Scientist: We have a nanobody and a target to go through, swap by swap. The target is a DUF1904 family protein from Eubacteriales, possibly just one domain of it. Both chains are numbered sequentially from their first residue, not by an antibody scheme.
Target sequence: MPQVIVKGISREKTAALAPQIAETVASIIAVPEEWIVVEHNEVAFFRGGKADARSAMVVIQWKQRPKELQEKVAKALADLLLAEGSRPVEIIYQNLDMDDFYEYKGE
Starting nanobody: QVQLQESGGGLVQPGGSLRLSCAASGFAVRERNMRWYRQAPGEEREFVAFILRVLGITNYADSVKGRFTISRDNGKNTLYLQMNSLKPEDTAVYFCVASDKNSIKSWGQGTQVTVSS

Backbone model:
């Protein structure tokens, strides 16, 4: 249930990358691929007051991992997005307290 | 069309070494996430090691860390698994696996590794 929030690339590119993003993250942290949720967030970036159509940002919301694993994930995701033409690419972690996480499956 | 052919399996004594090869055709091994899995009789397939297309990041199952090494030779388009300090519990059929852009897996036929005195 790690959330990978992708900002600054199109919905179509996000959909195309989502399987590889999920496999890459799941492989590095040793979890099932179906735990990884990839979100497309439609955003407009402005840098120094000017429109910025090239930047990408990834926000990862999960239970905190060791910094070495977080660095591996960040480098891998940055490489994927740089290859798609995004630059710069910024990776941000929002580490969750799982005691504040609630899931209702509705079964 | 993607094809994977494993080789290098065989009978080996405990403490011995083997090097498995997986010759790939239809894609370049450097451009895909590659894995080794194994399956012992009557058991489910078990992850052994991966090497990711991205940065060549590797990792291993805890049961093989420090003993097994995954690598690739892009010039020969071949994936390797170097297996050292083999134990009877490493006895299994070993499979080479490749993921495409959509994370769809292609599997080889497997090569038997038997560790027995």
């Amino acid at each position: 249930m790690p959330q990978v929030i992708v900002k600054g690339i199109s919905r179509e590119k996000t959909a195309a990358l989502a399987p590889q993003i999920a496999e890459t993250v799941a492989s590095i942290i040793a979890v099932p691929e179906e735990w990884i949720v990839v979100e497309h967030n439609e955003v407009a970036f402005f840098r120094g007051g000017k429109a910025d159509a090239r930047s990408a940002m990834v926000v990862i919301q999960w239970k905190q991992r060791p910094k070495e694993l977080q660095e591996k994930v960040a480098k891998a995701l940055a490489d994927l997005l740089l290859a798609e033409g995004s630059r710069p690419v910024e990776i941000i972690y929002q580490n969750l307290d799982m005691d504040d996480f609630y899931e209702y499956k509705g079964e | 069309q993607v094809q994977l052919q494993e080789s290098g399996g065989g009978l080996v004594q405990p403490g011995g070494s083997l090097r498995l090869s997986c010759a790939a055709s239809g894609f370049a091994v450097r451009e895909r996430n590659m894995r080794w899995y194994r399956q012992a009789p009557g058991e489910e397939r078990e992850f052994v090691a991966f090497i990711l297309r991205v940065l060549g990041i590797t990792n291993y199952a805890d049961s093989v860390k420090g003993r097994f090494t995954i690598s690739r030779d892009n010039g020969k388009n071949t994936l390797y698994l170097q297996m050292n300090s083999l134990k009877p519990e490493d006895t299994a059929v070993y499979f080479c696996v490749a993921s495409d852009k959509n994370s769809i897996k292609s599997w080889g036929q497997g090569t038997q590794v038997t560790v027995s005195s």
Which part of the target are we looking at?

Colleague: A mostly helical face. One stretch offers Ala16, Pro19, Gln20, Glu23, Thr24, Ser27, Ile28 and, further on, Glu33. The other offers Lys72, Lys75, Ala76, Asp79, Leu80 and Ala83. So the target shows acidic, basic and greasy patches close together. The starting nanobody itself has no placement the modelling trusts. Every structure and every outcome here is computed, not measured, so any effect on binding may turn out to be wrong.

Scientist: The first candidate carries two swaps in the binder's CDR2 loop, Leu55→Asn and Ile57→Met. With no reliable starting placement, I can't say what the old residues touch. How does it fare?

Colleague: Predicted affinity increases, so both swaps stay and this becomes the current lead. Now there is a placement to read. The binder's Asn55 hydrogen-bonds to the target's Asp79 and rests against it, while Met57 lies against Lys72 and Lys75. A likely factor is that asparagine can hydrogen-bond to an acid where leucine cannot, but the two swaps come together and neither can be credited alone.

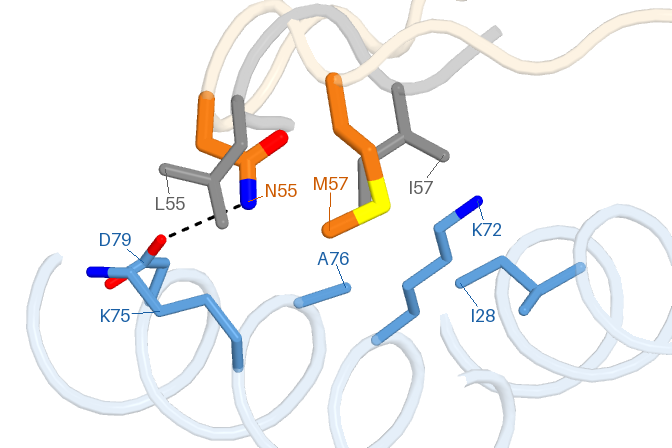
Close-up of Ile57→Met and Leu55→Asn, old side chains gray and new ones orange, with target residues Ile28, Lys72, Lys75, Ala76 and Asp79 in blue. Only one of the repeated predictions is pictured each time, with dashes for its possible hydrogen bonds; the description keeps to bonds found in a majority of the models.

Scientist: Now Arg35→Phe in CDR1 together with Thr58→Gln in CDR2. Arg35 forms a salt bridge with the target's Glu23, packs against it, and hydrogen-bonds to Ser27. Thr58 only grazes Lys72. What happens?

Colleague: This pair is expected to enhance affinity, and both swaps carry forward. Phe35 still packs against Glu23, though the salt bridge and the Ser27 hydrogen bond are gone. Gln58 makes the same faint contact with Lys72. Elsewhere, the binder's Asn33 stops packing on Glu23 and Ser103 loses a hydrogen bond to it. On paper that is mostly loss, so the contacts don't explain the gain.

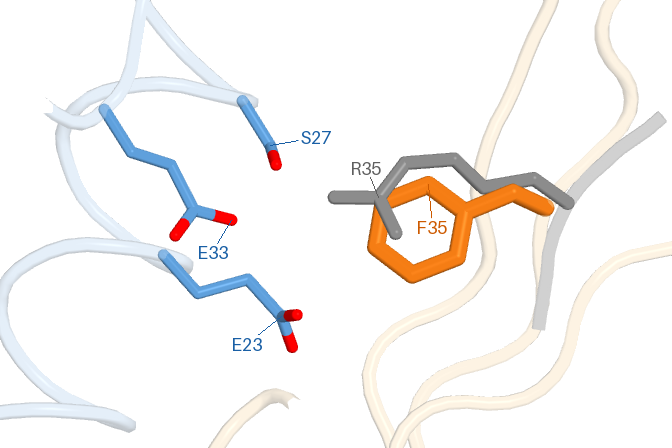
Close-up of Arg35→Phe, with target residues Glu23, Ser27 and Glu33.

Scientist: Next, a single swap in CDR1: Asn33→Asp. In the current lead, Asn33 hydrogen-bonds to the target's Glu23. Does the acid work there?

Colleague: Computed binding goes down sharply, and the current lead stays as it is. The modelling no longer finds a trustworthy placement, so there are no new contacts to describe. The probable reason is charge: aspartate puts a negative group where the binder has to sit beside a negative glutamate.

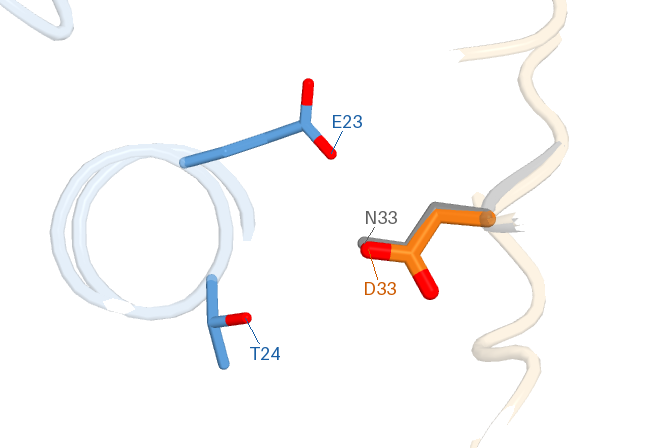
Close-up of Asn33→Asp, the variant laid onto the earlier design's pose, with target residues Glu23 and Thr24.

Scientist: Then Asn59→Gly in CDR2. Asn59 hydrogen-bonds to the target's Lys72 and to the backbone of Ile28. What does glycine do?

Colleague: Predicted affinity increases, and Gly59 joins the current lead. Glycine has no side chain and makes no lasting contact of its own. Around it, Met57 now also packs on Ile28, and Ser103 hydrogen-bonds to Glu23 and Glu33 in place of the backbone of Pro19. Asn55 stops packing on Asp79. Perhaps the smaller residue lets its neighbours settle better, but that is a guess from the rearranged contacts.

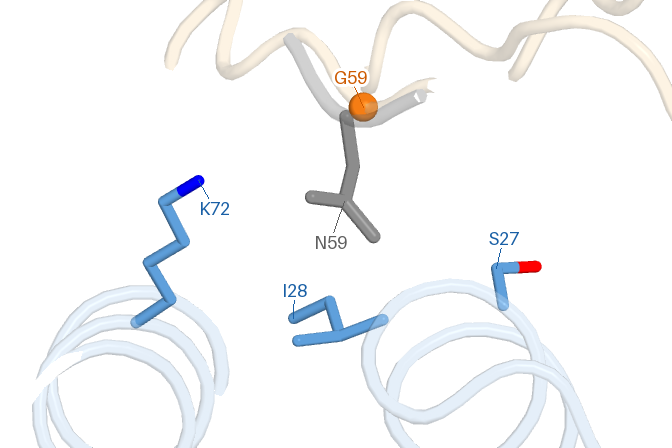
Close-up of Asn59→Gly, with target residues Ser27, Ile28 and Lys72.

Scientist: Another pair: Phe35→Thr in CDR1 and Arg53→Lys in CDR2. Phe35 packs on Glu23, and Arg53 hydrogen-bonds to the target's Gln20. Lysine at least keeps the positive charge. How does it come out?

Colleague: Much worse. The pair is expected to reduce affinity strongly, and neither swap is kept. Thr35 and Lys53 both lack a steady contact with the target, and Ser103 trades its hydrogen bond to Glu33 for one to the backbone of Pro19. Threonine is smaller than phenylalanine and has no aromatic ring, which may matter, but the pairing hides how much each swap costs.

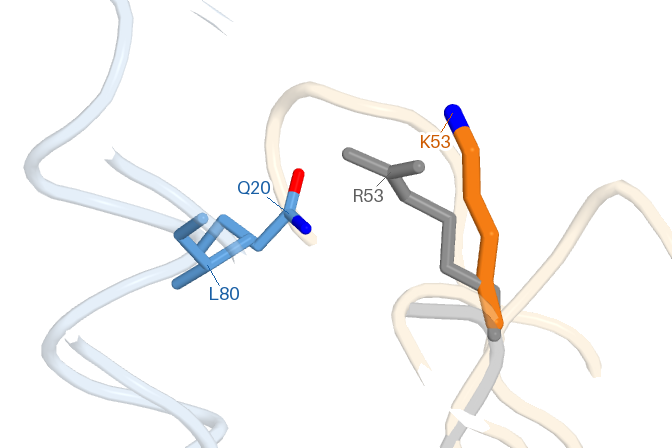
Close-up of Arg53→Lys, with target residues Gln20 and Leu80.

Scientist: What if position 35 stays greasy? This candidate has Phe35→Ile, plus Lys101→Ala in CDR3. Phe35 packs on Glu23 as before, and Lys101 lightly touches the target's Ala16, Pro19 and Gln20.

Colleague: Predicted affinity decreases by a wide margin, so the current lead is unchanged. Ile35 only skims Glu23, and Ala101 keeps just faint contact with Pro19 and Gln20. Asn33 does pick up packing on Glu23. Isoleucine is greasy but not aromatic, so grease alone may not replace the ring. Lys101→Ala could share the blame.

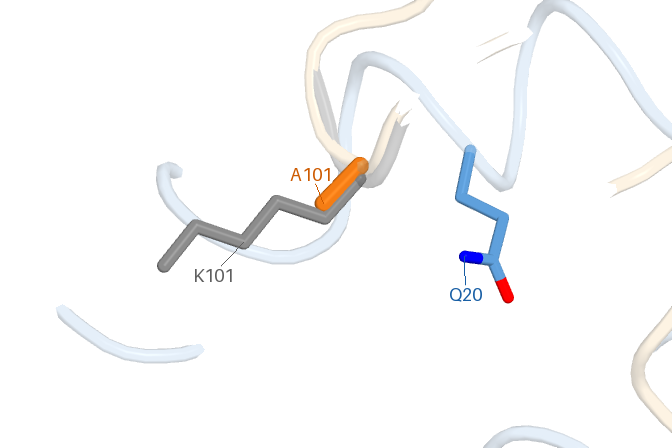
Close-up of Lys101→Ala, with target residue Gln20.

Scientist: Met57→Ile, alone, in CDR2. Met57 packs on Ile28, Lys72 and Lys75. Isoleucine is what the starting nanobody has at this position. Does going back cost anything?

Colleague: A great deal: computed binding goes down steeply, and Met57 stays. Ile57 packs on Ala76 instead of the three residues methionine covers, although the binder's Leu52 now packs on Ile28. Since this swap stands alone, the loss belongs to it. The likely reason is that isoleucine is shorter and branched, so it covers less than the long methionine chain.

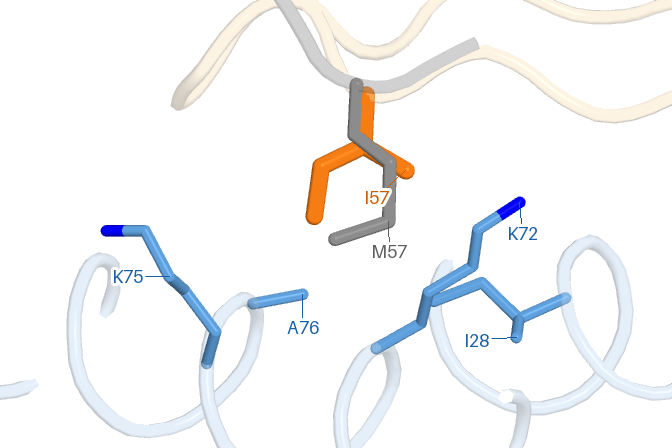
Close-up of Met57→Ile, with target residues Ile28, Lys72, Lys75 and Ala76.

Scientist: Now Phe50→Tyr in CDR2 with Ser99→Ile in CDR3. Phe50 packs on the target's Ser27 and Ile28, and Ser99 hydrogen-bonds to Glu23. Tyrosine keeps the ring, at least.

Colleague: The candidate is expected to reduce affinity by a large amount, and both swaps are dropped. No dependable placement comes back, so the new contacts are unknown. Isoleucine's side chain cannot hydrogen-bond to Glu23 as serine does, which probably hurts. Whether the tyrosine also does harm can't be told from this pair.

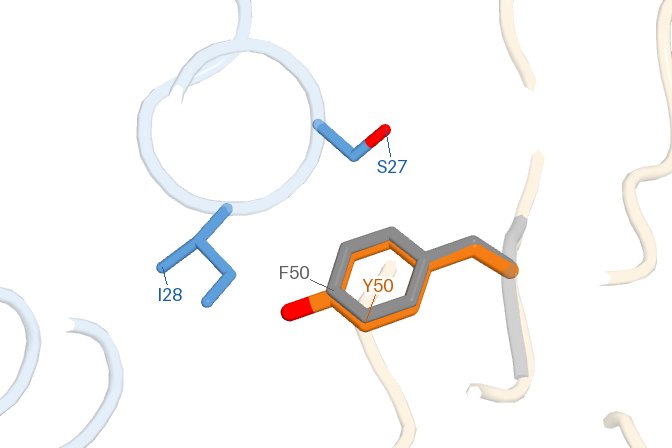
Close-up of Phe50→Tyr, the variant laid onto the earlier design's pose, with target residues Ser27 and Ile28.

Scientist: A small one: Val54→Ile in CDR2. Val54 packs on the target's Asp79 and Leu80. Does one extra carbon register?

Colleague: It does. Predicted affinity increases, and Ile54 becomes part of the current lead. It packs on the same two residues, so the list of contacts doesn't show a difference. A plausible reading is that the slightly larger greasy side chain fills the space beside Leu80 a little better.

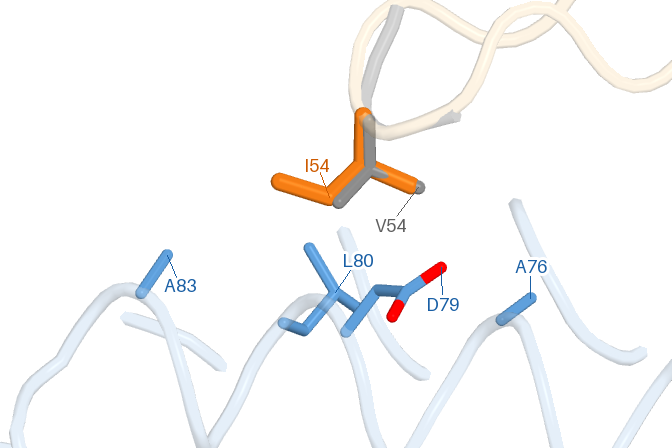
Close-up of Val54→Ile, with target residues Ala76, Asp79, Leu80 and Ala83.

Scientist: Back to CDR1 with Phe35→Pro and nothing else. Phe35 still packs on Glu23. What does this one tell us?

Colleague: It isolates position 35, and predicted affinity decreases heavily. The current lead keeps its phenylalanine. Pro35 has no steady contact with the target. Asn33 gains packing on Glu23, and Ser103 swaps its Glu33 hydrogen bond for one to the backbone of Pro19, but those changes don't make up for the loss. Proline is smaller and lacks the aromatic ring, the likeliest cause.

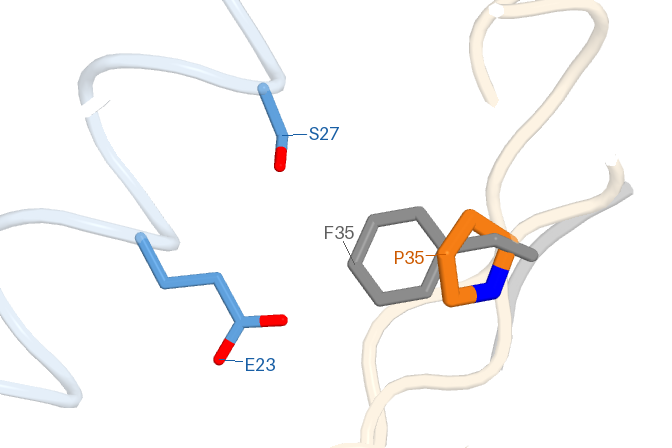
Close-up of Phe35→Pro, with target residues Glu23 and Ser27.

Scientist: Phe50→Ile in CDR2 comes with Ser103→Leu in CDR3. Phe50 packs on Ser27 and Ile28. Ser103 packs on Pro19 and Glu23, and hydrogen-bonds to both Glu23 and Glu33. What do the predictions say?

Colleague: Computed binding goes down by a lot, and neither swap is adopted. The model can't place this candidate with confidence. Leucine's side chain cannot make the hydrogen bonds serine makes to the two glutamates, which may be part of it, but Phe50 changes too, so the blame can't be divided.

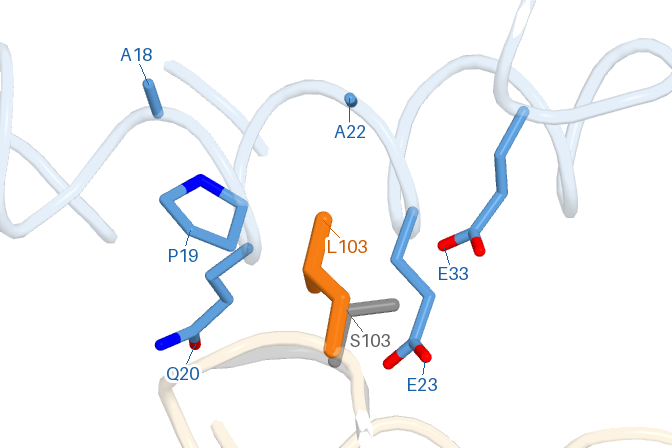
Close-up of Ser103→Leu, the variant laid onto the earlier design's pose, with target residues Ala18, Pro19, Gln20, Ala22, Glu23 and Glu33.

Scientist: Suppose position 103 stays polar: Ser103→Asn, paired with Leu52→Phe in CDR2. Ser103 has the same contacts as before, and Leu52 brushes the target's Thr24, Ile28 and Ala76.

Colleague: That pair is also expected to reduce affinity markedly, so the current lead stands. Again there is no reliable placement, and no new contacts to read. Both swaps add bulk, and there may not be room for it, though which one matters more is open.

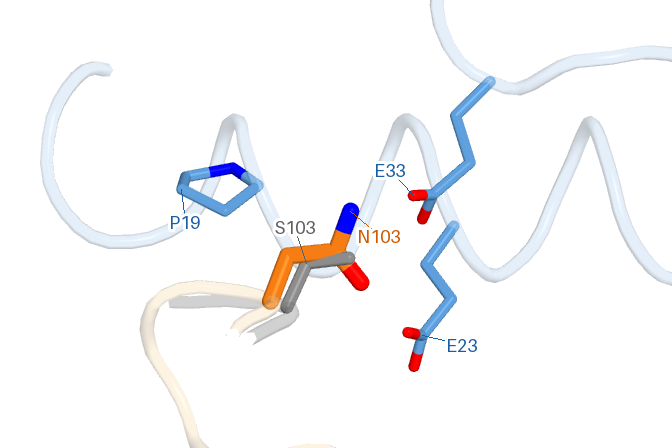
Close-up of Ser103→Asn, the variant laid onto the earlier design's pose, with target residues Pro19, Glu23 and Glu33.

Scientist: Here is a double swap within CDR2: Phe50→Tyr and Leu52→Arg. Phe50 packs on Ser27 and Ile28, while Leu52 lightly touches Thr24, Ile28 and Ala76. Can arginine sit there?

Colleague: Apparently not in this company. Predicted affinity decreases substantially, the placement is lost, and both swaps are rejected. Arginine brings a charge next to the greasy Ile28 and Ala76, a probable mismatch. Tyr50 again arrives with a partner, so its own effect remains unknown.

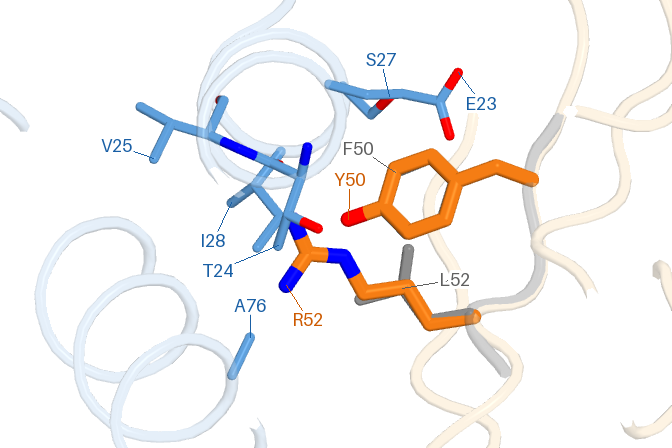
Close-up of Phe50→Tyr and Leu52→Arg, the variant laid onto the earlier design's pose, with target residues Glu23, Thr24, Val25, Ser27, Ile28 and Ala76.

Scientist: Asn33→Pro in CDR1 and Lys101→Arg in CDR3. Asn33 hydrogen-bonds to Glu23, and Lys101 has only faint contact with Ala16, Pro19 and Gln20. Where does this candidate land?

Colleague: Far below the current lead, which doesn't change: computed binding goes down, and no trustworthy placement emerges. Proline's side chain can't supply the hydrogen bond that asparagine gives Glu23, a likely contributor. Lys101→Arg keeps the positive charge and looks the milder swap, but the pair doesn't prove that.

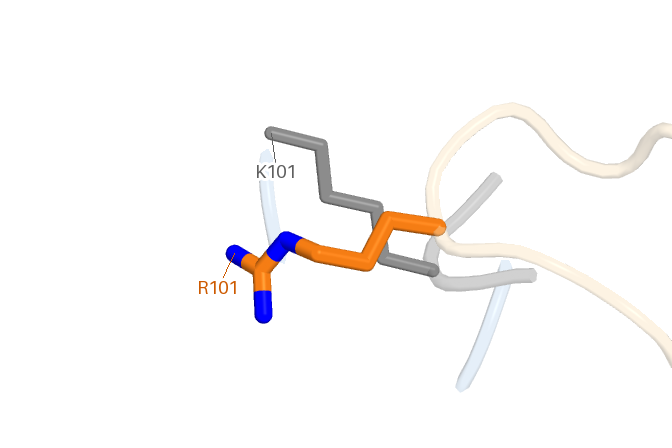
Close-up of Lys101→Arg, the variant laid onto the earlier design's pose, with no target residue close enough to be drawn.

Scientist: Ile54→Pro in CDR2 with Ser99→Arg in CDR3. Ile54 packs on Asp79 and Leu80, and Ser99 hydrogen-bonds to Glu23. Arginine facing an acidic patch sounds reasonable. Is it?

Colleague: The contacts form, yet the pair is expected to reduce affinity severely, and the current lead keeps Ile54 and Ser99. Arg99 makes salt bridges with Glu23 and Glu33. Pro54 packs on Asp79 and Ala83 rather than Leu80. Asn33 gains a hydrogen bond to Thr24, Leu52 packs on Ile28, and Arg53 packs on Leu80. Against that, Ser103 loses its contacts with both glutamates. Perhaps the large arginine crowds serine out, but the swaps can't be separated.

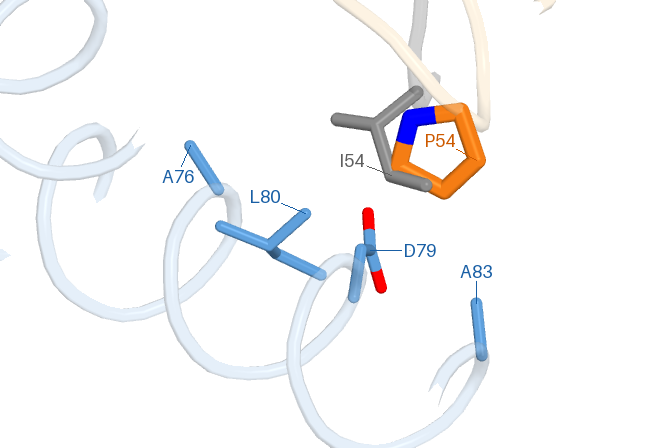
Close-up of Ile54→Pro, with target residues Ala76, Asp79, Leu80 and Ala83.

Scientist: Met57→Val, by itself, in CDR2. In the current lead, Met57 packs on Ile28 and Lys72. How does valine do?

Colleague: Badly. Predicted affinity decreases by a large margin, and methionine stays. Val57 only just reaches Lys72, although Leu52 again moves onto Ile28. Valine is shorter than methionine, so reduced reach is the natural inference, and it matches what isoleucine does at the same position.

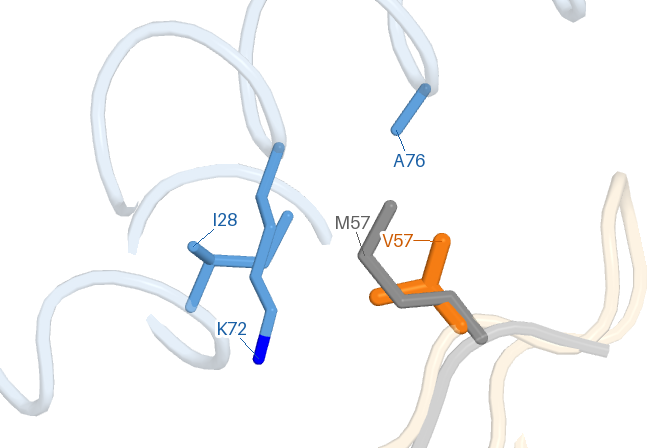
Close-up of Met57→Val, with target residues Ile28, Lys72 and Ala76.

Scientist: Phe50→Leu in CDR2, alongside Ser99→Lys in CDR3. The old contacts are Phe50 on Ser27 and Ile28, and Ser99 hydrogen-bonded to Glu23.

Colleague: This candidate sits differently on the target, and computed binding goes down greatly, so neither swap is kept. Leu50 packs on Ala30, Val31 and Pro32, while Lys99 forms salt bridges with Glu23 and Glu33. Leucine lacks phenylalanine's aromatic ring, which may loosen the original fit, but either swap could be behind the shift.

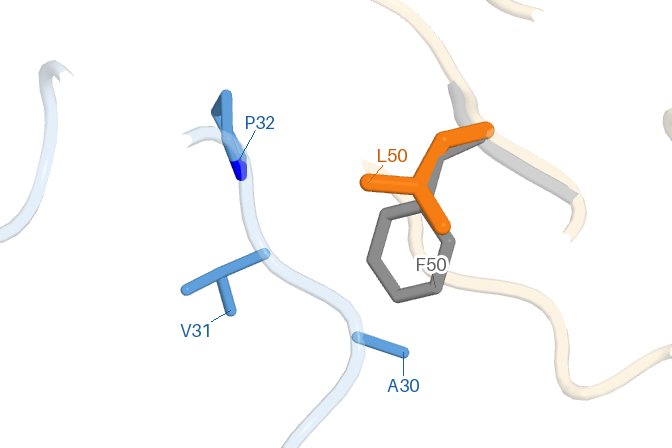
Close-up of Phe50→Leu, the old binder laid onto the new pose, with target residues Ala30, Val31 and Pro32.

Scientist: And Phe35→Ser in CDR1 with Ser103→Phe in CDR3? Phe35 packs on Glu23; Ser103 packs on Pro19 and Glu23 and hydrogen-bonds to Glu23 and Glu33. The aromatic ring in effect moves from one loop to the other.

Colleague: The move doesn't pay. The pair is expected to reduce affinity drastically, with no dependable placement, and the current lead holds. Phenylalanine can't replace serine's side-chain hydrogen bonds to the glutamates, and Ser35 gives up the ring, so both swaps plausibly hurt.

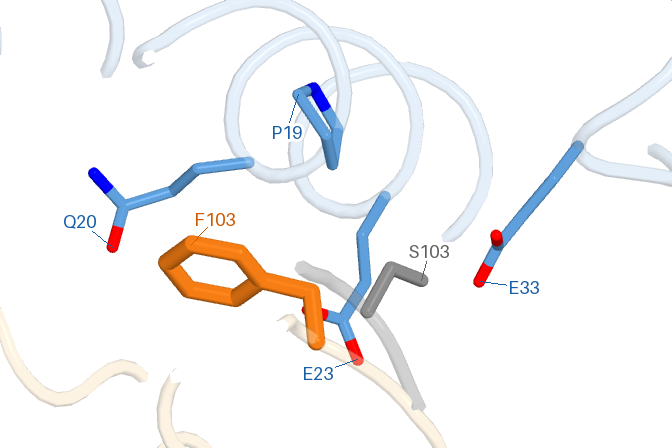
Close-up of Ser103→Phe, with target residues Pro19, Gln20, Glu23 and Glu33.

Scientist: So which design comes out best overall?

Colleague: The current lead after Val54→Ile. It carries Arg35→Phe, Val54→Ile, Leu55→Asn, Ile57→Met, Thr58→Gln and Asn59→Gly. Its predicted affinity is far above the starting nanobody's, and the modelling is confident in its interface.
Final nanobody: QVQLQESGGGLVQPGGSLRLSCAASGFAVRERNMFWYRQAPGEEREFVAFILRINGMQGYADSVKGRFTISRDNGKNTLYLQMNSLKPEDTAVYFCVASDKNSIKSWGQGTQVTVSS

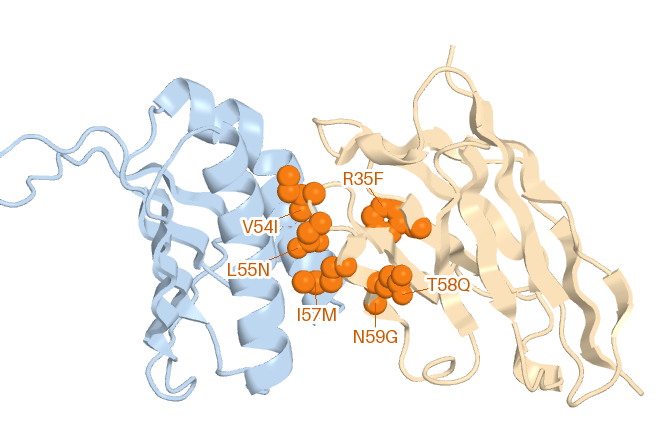
The whole final complex, target pale blue and binder pale orange, with the side chains that differ from the start as orange spheres.

Scientist: What does this target want from a binder, then?

Colleague: Around the target's Glu23 and Glu33, the predictions favor small polar side chains with one aromatic beside them. Asn33, Ser99 and Ser103 hydrogen-bond there, and Lys105, never swapped, makes salt bridges to both acids. Phe35 packs on Glu23. Proline alone at 35 is costly, and threonine, isoleucine and serine fare no better in pairs. An acid at 33 is the clearest thing to avoid. Extra positive charge isn't a sure remedy either: arginine or lysine at 99 forms salt bridges, yet both candidates do poorly, each with a second swap aboard.

Scientist: And the greasier side?

Colleague: There the predictions favor a long, flexible methionine at 57, over Ile28 and Lys72; the shorter isoleucine and valine each fail alone. Isoleucine at 54 suits Asp79 and Leu80 better than valine. Phe50 packs on Ser27 and Ile28, and every candidate that replaces it does poorly, though always with another swap. The same caution covers Leu52, and Arg53, which hydrogen-bonds to Gln20. Asn55 hydrogen-bonds to Asp79, but its benefit is only known together with Met57. Gly59 helps on its own, a reminder that removing a contact can still raise predicted affinity.